The target is an acyl carrier protein from Campylobacter, a member of the family that carries growing acyl chains during biosynthesis. The site considered here spans helices and adjoining loops, and mixes acidic with hydrophobic side chains.

Target sequence: MDLIQKFFDNIGRSDIDKNSKNLLSDGIIDSMDIVSLVAEIEKYYNKPLKSDFIKAEYFENFNTIQQMIMENIK

Starting antibody Fv: VH: EVQLVQSGAEVKKPGESLKISCKGSGYTFTDYEIGWVRQMPGKGLEWMGIINPARSKTRYSPSFQGQVTISADKSITTAYLQWSSLKASDTAMYYCARIPLVSLSLIFDLWGQGTLVTVSS VL: DIVMTQTPLSSPVTLGQPASISCRSSQSPEYPYLEKLRSWLQQRPGQPPRLLIYEVSNRFSGVPDRFSGSGAGTDFTLKISRVEAEDVGVYYCMQLSVGQITFGGGTKVEIK

Modelled complex:
Amino acid sequence: MDLIQKFFDNIGRSDIDKNSKNLLSDGIIDSMDIVSLVAEIEKYYNKPLKSDFIKAEYFENFNTIQQMIMENIK
Amino acid sequence: EVQLVQSGAEVKKPGESLKISCKGSGYTFTDYEIGWVRQMPGKGLEWMGIINPARSKTRYSPSFQGQVTISADKSITTAYLQWSSLKASDTAMYYCARIPLVSLSLIFDLWGQGTLVTVSS
Amino acid sequence: DIVMTQTPLSSPVTLGQPASISCRSSQSPEYPYLEKLRSWLQQRPGQPPRLLIYEVSNRFSGVPDRFSGSGAGTDFTLKISRVEAEDVGVYYCMQLSVGQITFGGGTKVEIK
């Protein structure tokens, strides 16, 4: 949770926090936010996210983003 | 077939309003954003902004913020670019192109044919 | 702001000979992911741009294998192994950055 907050802070989206939901489905984030977020995640873990695991369902809240990381960055 | 079809060429005078369109077909329209790109005569490409048509949420390039309005009507799979008061310097070719919401490598994989806008006295 | 510098501005090439186009990004190479999100567009005379190469080196659907991309860091390159008449046009590099899409200035390929 604190780590995902750092990712959002680093892309200039400190308006988004652990209580935010429906991020992609409500248009709170866009494709450019997703690109920036994935860039921050890959920089942090020094490992690529495979493109077939980068799905819209993962970009809805902090829990789904964390799930994407745990399932895809092993 | 998968395509973006733009409205036809426009010849306008300074001060007139204009709204041009970009209709997507053959794909799930709401899986993509629509971007607008300007190409002034003899010049390169300039990104103007994008719209998420599912929620009508826009992001503008700083150079175009306040200069144009980008909108969409997802019920007819169409995006729009609009000026309230055209200037001669708006004379250009305008393209729409799609951006996948989550496919991070295939930006602008599909382009409209372009709409030529000519603004002269 | 990110600047994409293409060289050369014009590339007159004898039919059947190779062409090479370079693009340099002013973005610092601190984001390996953004370095992968580099593309090449082709604009034939009188036509809209079309995607040629994505993720630096992957050919888009329907693009002939005489087109290839490569690159690392701030620099990336498009090569045409044997230029054909249909390859005449302007080529643009493109990169994503945080909150922006940036195009290079274009390189005109023409038959001499």
């Amino acid at each position: 949770m604190d780590l995902i907050q750092k990712f959002f802070d680093n892309i200039g989206r400190s308006d988004i926090d652990k209580n935010s939901k429906n991020l992609l489905s409500d248009g709170i984030i866009d494709s450019m936010d997703i690109v920036s977020l994935v860039a921050e995640i890959e920089k942090y873990y020094n490992k690529p996210l495979k493109s077939d695991f980068i799905k819209a369902e993962y970009f809805e809240n902090f829990n789904t983003i964390q799930q994407m990381i745990m399932e895809n960055i092993k | 077939e998968v395509q973006l079809v733009q409205s036809g060429a426009e010849v306008k005078k300074p001060g007139e309003s204009l709204k041009i369109s970009c209709k997507g077909s053959g794909y799930t329209f709401t899986d993509y954003e629509i971007g607008w790109v300007r190409q002034m005569p003899g010049k390169g490409l300039e990104w103007m902004g994008i719209i998420n048509p599912a929620r009508s949420k826009t992001r503008y390039s700083p150079s175009f913020q306040g200069q144009v309005t980008i909108s969409a009507d997802k019920s007819i799979t169409t995006a729009y670019l609009q000026w309230s008061s055209l200037k001669a310097s708006d004379t250009a070719m305008y393209y729409c192109a799609r951006i996948p919401l989550v496919s991070l490598s295939l930006i602008f994989d599909l382009w409209g044919q372009g709409t030529l806008v000519t603004v002269s006295s | 702001d990110i600047v994409m510098t293409q060289t050369p501005l014009s590339s007159p090439v004898t039919l059947g000979q190779p062409a090479s186009i370079s693009c340099r990004s002013s973005q610092s190479p601190e984001y390996p992911y953004l370095e992968k999100l580099r593309s090449w567009l082709q604009q034939r005379p009188g036509q809209p741009p079309r995607l040629l190469i994505y993720e630096v080196s992957n050919r888009f659907s329907g693009v002939p294998d005489r087109f290839s991309g490569s690159g690392a860091g701030t620099d990336f390159t498009l090569k045409i192994s044997r230029v054909e008449a249909e390859d005449v046009g302007v080529y643009y590099c493109m990169q994503l950055s945080v909150g922006q899409i940036t195009f290079g200035g274009g390189t005109k390929v023409e038959i001499k």

All structures and binding outcomes below are computed predictions, not measurements. Numbering is sequential along each chain and follows no antibody scheme. Binder residues are marked VH or VL, and all others belong to the target.

In the starting model, VH meets the stretch from Asp26 to Asp33, while the first VL loop lies along the helix bearing Val35, Ala39 and Glu42. Each candidate is compared with the parent sequence, the best design up to that point.

## Candidate 1

For the variant combining VH E33A, VL Y33M and VL G99V, predicted binding deteriorates sharply. In the parent sequence, VH Glu33 hydrogen-bonds to Ser31, VL Tyr33 rests against Val38, Ala39 and Glu42, and VL Gly99 grazes Met32 and Ser36. The variant cannot be placed reliably on the target, and no single mutation can be blamed.

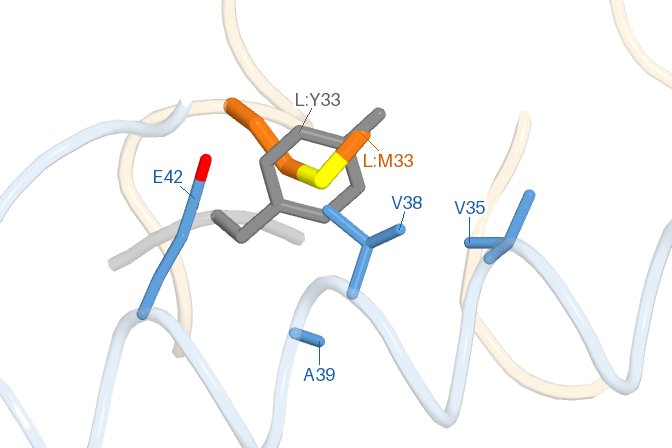
VL Y33M is shown near Val35, Val38, Ala39 and Glu42, with the old side chain gray, the new one orange and target residues blue. Each close-up shows one of several predicted models, with close polar atoms joined by dashes; only those that persist from model to model count as bonds in the text.

## Candidate 2

Per the model, VH E33N probably lowers affinity. Glutamate hydrogen-bonds to both the side chain and backbone of Ser31, whereas asparagine keeps only the side-chain bond. VH Leu104 also loses Ile34 and Val38. Glutamate's reach seems to outweigh any repulsion from nearby Asp30.

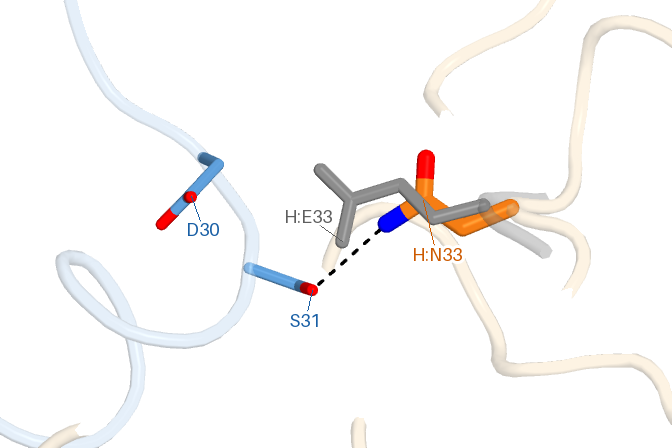
VH E33N is shown beside Asp30 and Ser31.

## Candidate 3

The modelled interface after VH I50D is plausibly less stable. Isoleucine lies against Met32, and the aspartate variant has no dependable placement. A charge beside this hydrophobic side chain is a likely liability.

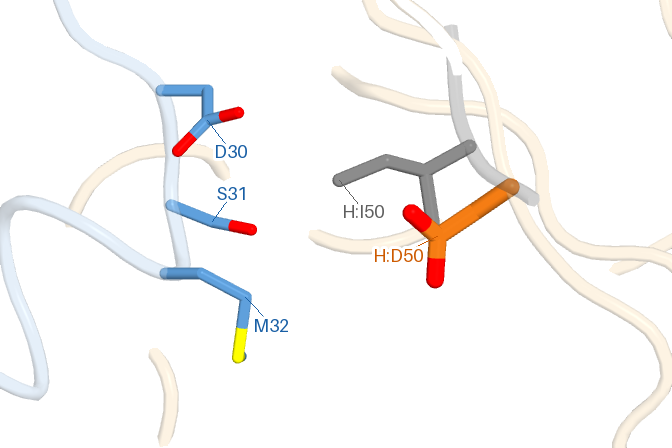
VH I50D is shown with Asp30, Ser31 and Met32.

## Candidate 4

The binder is changed by VH V102Q, VH L104Y and VL Y31V, with no net effect predicted. Glutamine gives up most of valine's contact with Lys55 and Ala56, and the new tyrosine meets target Ile54 and Lys55 while leaving Ile34, Val35 and Val38. VL Val31 loses a hydrogen bond to Glu40. New contacts from VH Leu106 to Ser31 and Val35 may compensate. The starting design remains the parent sequence.

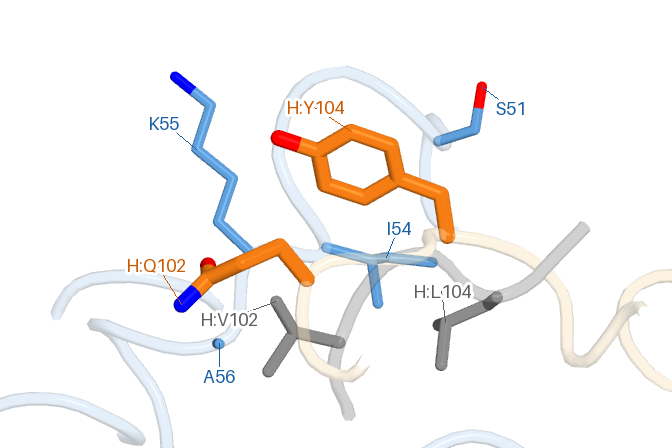
VH L104Y and V102Q are shown near target Ile54, Lys55 and Ala56, with the old binder overlaid on the new pose.

## Candidate 5

VH A54I is worth a look, because it improves predicted binding. Alanine at this CDR-H2 position makes no steady contact, but isoleucine reaches Asp26 and Gly27. Nearby, VH Lys57 gains a salt bridge to Asp30. The larger side chain may seat the loop more snugly, outweighing contacts lost by VH Leu104 and VL Tyr31. This candidate becomes the parent sequence.

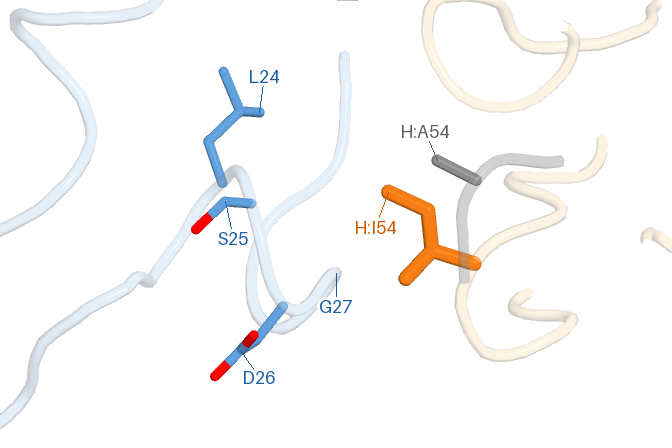
VH A54I is shown beside the stretch from Leu24 to Gly27.

## Candidate 6

With VH I54N, VH I99N and VL Y31V, modelled binding probably deteriorates. VH Asn54 only brushes the patch that isoleucine covers, and VH Ile50 loses Met32. VH Asn99 gains a hydrogen bond to Ser31 and VL Val31 adds contact with Glu42, apparently without making up the difference.

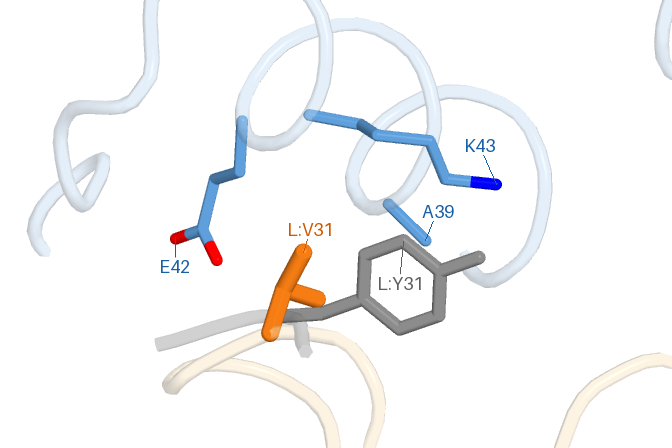
VL Y31V is shown with Ala39, Glu42 and Lys43.

## Candidate 7

Per the model, VH K57R probably does not alter affinity. Either side chain forms salt bridges to Asp30 and Asp33 while lying near the like charge of Arg13, so the chemistry changes little. The mutation is not kept here.

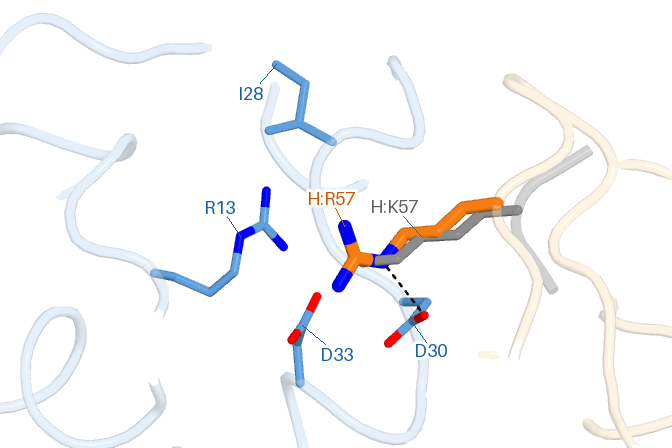
VH K57R is shown among Arg13, Ile28, Asp30 and Asp33.

## Candidate 8

After VL P32L, the predicted interface is plausibly as stable as before. Proline touches Glu42 and Pro48. Leucine keeps the latter contact and makes a backbone hydrogen bond to Glu42, seemingly an even trade. The parent sequence stands.

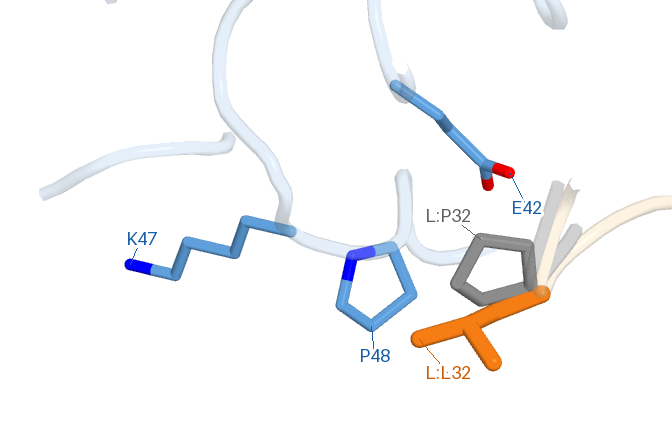
VL P32L is shown near Glu42, Lys47 and Pro48.

## Candidate 9

Changing the binder by VL G99N has no net effect on computed binding. Both residues only skim Met32, which suggests a peripheral position, although a few other VL contacts lapse. Glycine stays.

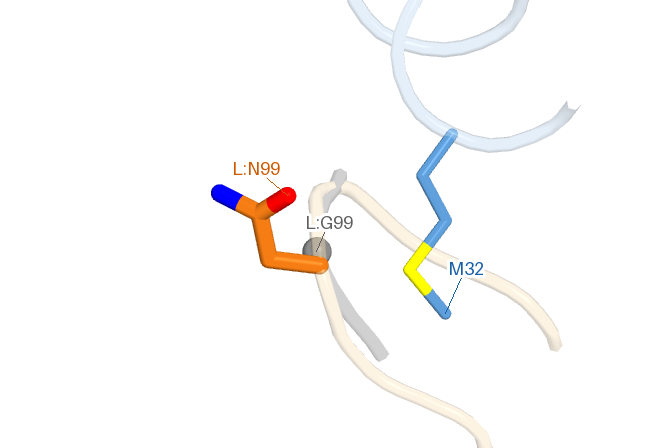
VL G99N is shown beside Met32.

## Candidate 10

The combination of VH K57R, VL P32S and VL L96V merits a look, because it improves predicted binding. Arginine keeps the salt bridges to Asp30 and Asp33 and now lies against Arg13. The VL mutations loosen contact, serine with Glu42 and Pro48, and valine with Met32 and Val35. Meanwhile VH Leu104 gains Ile34 and takes over target Ile54 and Lys55 from VH Val102.

Smaller VL side chains may let the Fv settle differently. VH K57R alone is neutral, so the gain cannot be assigned to it, and neither VL mutation is isolated. All three pass into the parent sequence.

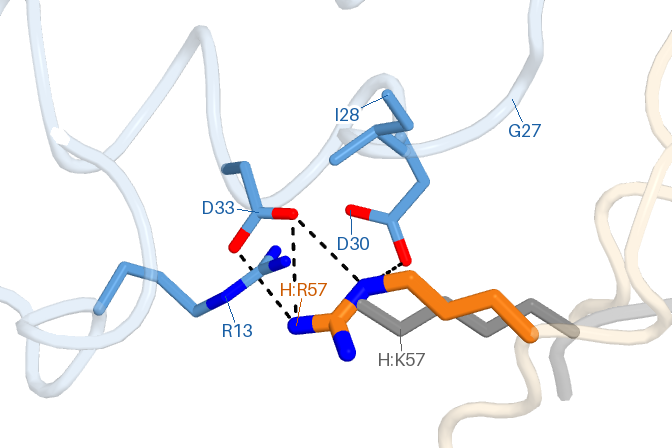
VH K57R is shown with Arg13, Gly27, Ile28, Asp30 and Asp33.

## Candidate 11

For the VL Y33F variant, predicted binding persists unchanged. Both rings cover Val35, Val38 and target Ile54, so the hydroxyl appears dispensable on this hydrophobic patch. Tyrosine is retained.

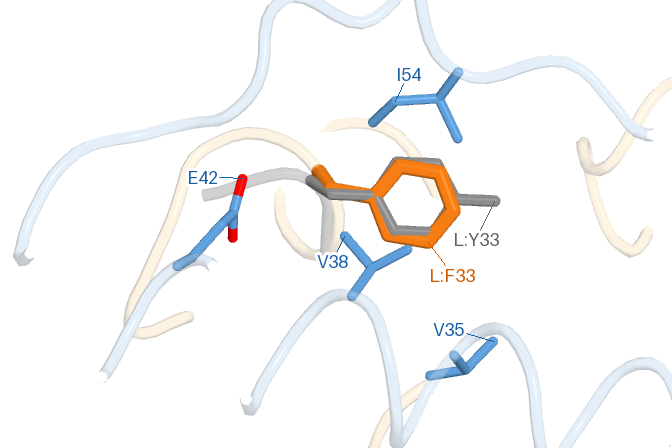
VL Y33F is shown against target Val35, Val38, Glu42 and Ile54.

## Candidate 12

Per the model, VL G99N probably leaves the affinity of the updated parent sequence unaltered. Asparagine adds only a glancing contact with Ser36 to the one with Met32, and is not adopted.

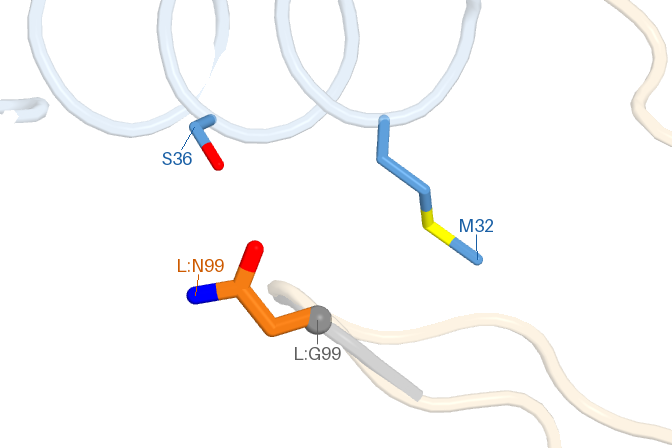
VL G99N is shown near Met32 and Ser36.

## Candidate 13

The computed interface after VL S97Y is plausibly as stable as before. Serine scarcely reaches Met32 and Val35, and tyrosine only brushes Val35, so the ring seems to find little to engage. Serine stays.

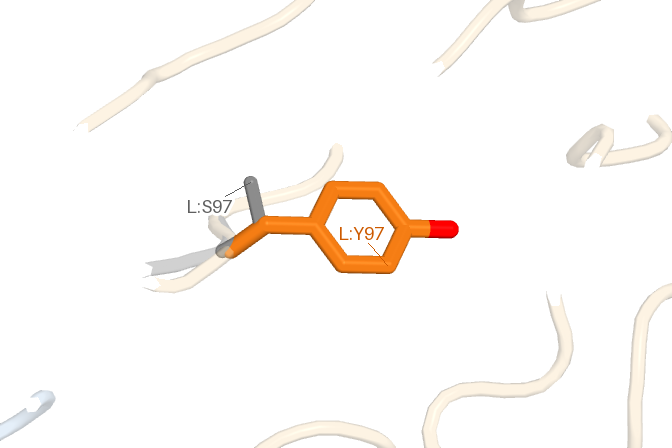
VL S97Y is shown with no target residue close enough to draw.

## Candidate 14

The binder receives VH I54K, VL V98F and VL I101V, and the predicted result is impaired binding. Lysine adds hydrogen bonds to the backbone of Leu24 and Ser25, while phenylalanine meets Ala39 instead of Ser36. VL Val101 barely reaches Met32, which also loses VH Trp47 but gains VL Val96. A disturbed enclosure of Met32 or the cost of desolvating lysine could be responsible.

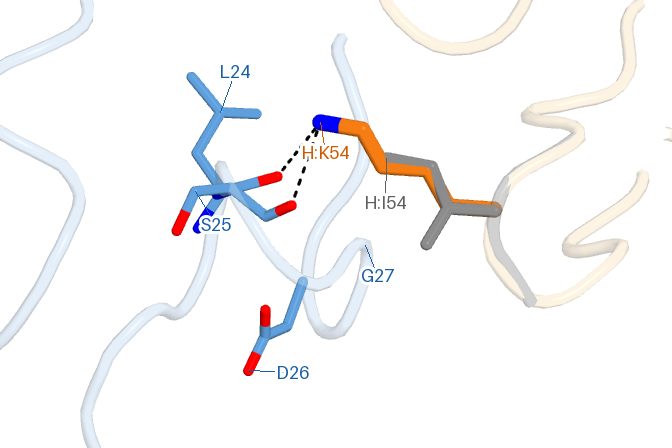
VH I54K is shown beside Leu24, Ser25, Asp26 and Gly27.

## Candidate 15

VH I54Q is worth a look, because it impairs predicted binding. Glutamine meets Asp26 and Gly27 just as isoleucine does, so the contacts do not explain the loss. A preference for a less flexible, nonpolar side chain would fit all the variants at this position.

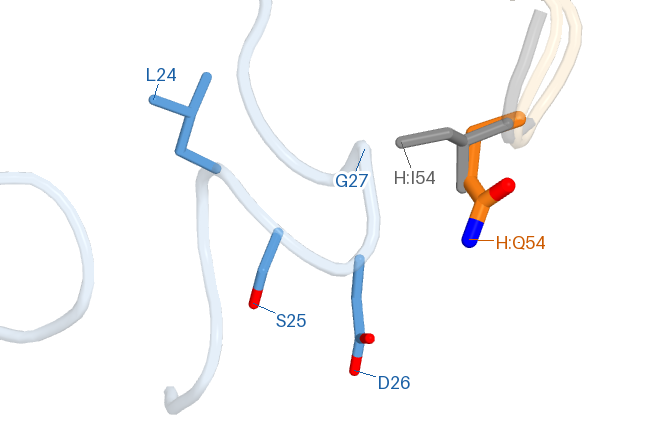
VH I54Q is shown along the stretch from Leu24 to Gly27.

## Candidate 16

For the VH N52P variant, modelled binding probably deteriorates. Both residues make only slight contact around Gly27 and Asp30. However, VH Ile54 loses Gly27, VH Arg55 loses its hydrogen bond to the Asp26 backbone, and VH Trp47 loses Met32. Proline's constrained backbone may distort CDR-H2.

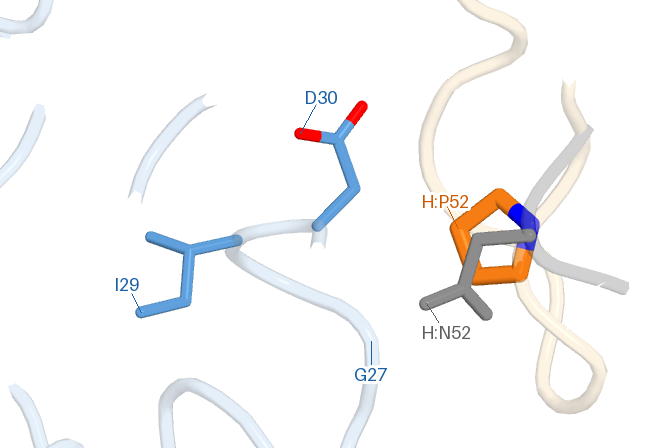
VH N52P is shown with Gly27, Ile29 and Asp30.

## Candidate 17

Per the model, VH L104I, VH L106I and VL S32P together probably do not alter affinity. VH Ile104 keeps leucine's partners, VH Ile106 adds Met32, and proline restores contact with Glu42 and Pro48. The CDR-H3 swaps preserve hydrophobic bulk, which may explain the tolerance. None is carried forward.

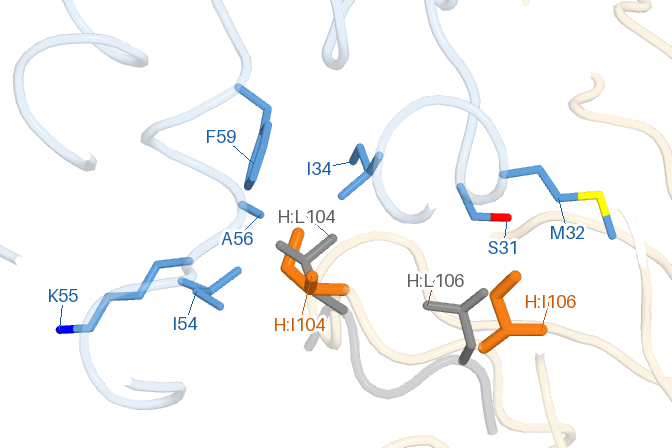
VH L104I and L106I are shown among target Ser31, Met32, Ile34, Ile54 and Phe59.

## Candidate 18

After VH E33Y, R55L and L104I, the predicted interface is plausibly far less stable. Tyrosine keeps the hydrogen bond to the Ser31 backbone but loses that to its side chain. VH Leu55 gives up the bond to the Asp26 backbone, and VH Ile54 parts from Asp26 and Gly27. VH Ile104 loses only Phe59 and is tolerated in the previous combination, so the other two mutations are likelier causes.

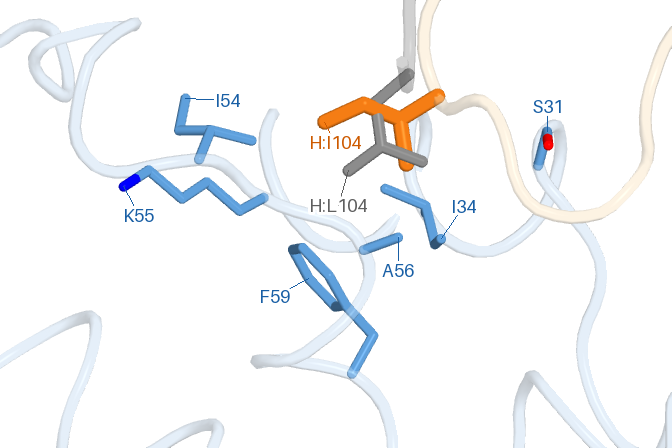
VH L104I is shown with target Ser31, Ile34, Ile54, Lys55, Ala56 and Phe59.

## The resulting design

Candidate 10 is the best overall, with predicted binding far better than the start and a confidently modelled interface. It carries VH A54I, VH K57R, VL P32S and VL L96V.

Final sequence: VH: EVQLVQSGAEVKKPGESLKISCKGSGYTFTDYEIGWVRQMPGKGLEWMGIINPIRSRTRYSPSFQGQVTISADKSITTAYLQWSSLKASDTAMYYCARIPLVSLSLIFDLWGQGTLVTVSS VL: DIVMTQTPLSSPVTLGQPASISCRSSQSPEYSYLEKLRSWLQQRPGQPPRLLIYEVSNRFSGVPDRFSGSGAGTDFTLKISRVEAEDVGVYYCMQVSVGQITFGGGTKVEIK

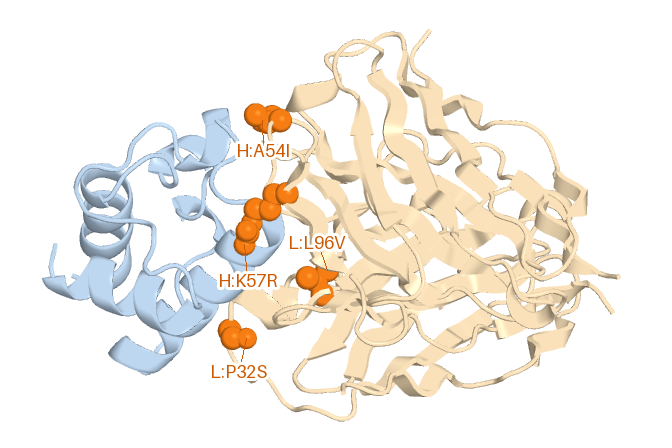
The final complex is shown with the target pale blue, the binder pale orange and side chains that differ from the start as orange spheres.

## What the target asks of a binder

The predictions favor close engagement of the stretch from Asp26 to Asp33. This calls for glutamate at VH 33 to hydrogen-bond with Ser31, isoleucine at VH 54 against Asp26 and Gly27, and VH Arg55 reaching the Asp26 backbone. Positive side chains at VH 57 and 59 pair with Asp30 and Asp33.

Elsewhere the modelled interface is largely hydrophobic. VH Trp47, VH Ile50 and VL Ile101 surround Met32, aliphatic residues at VH 104 and 106 cover Ile34, Phe59 and Val35, and an aromatic ring at VL 33 meets Val35 and Val38. The single mutations at VL 32, 97 and 99 make little difference.

The predictions argue against shortening VH Glu33, placing an acid at VH 50, proline at VH 52 or a polar residue at VH 54. On the weaker evidence of combined mutations, they also discourage a bulky ring at VH 33, removing VH Arg55 and trimming VL Ile101 beside Met32.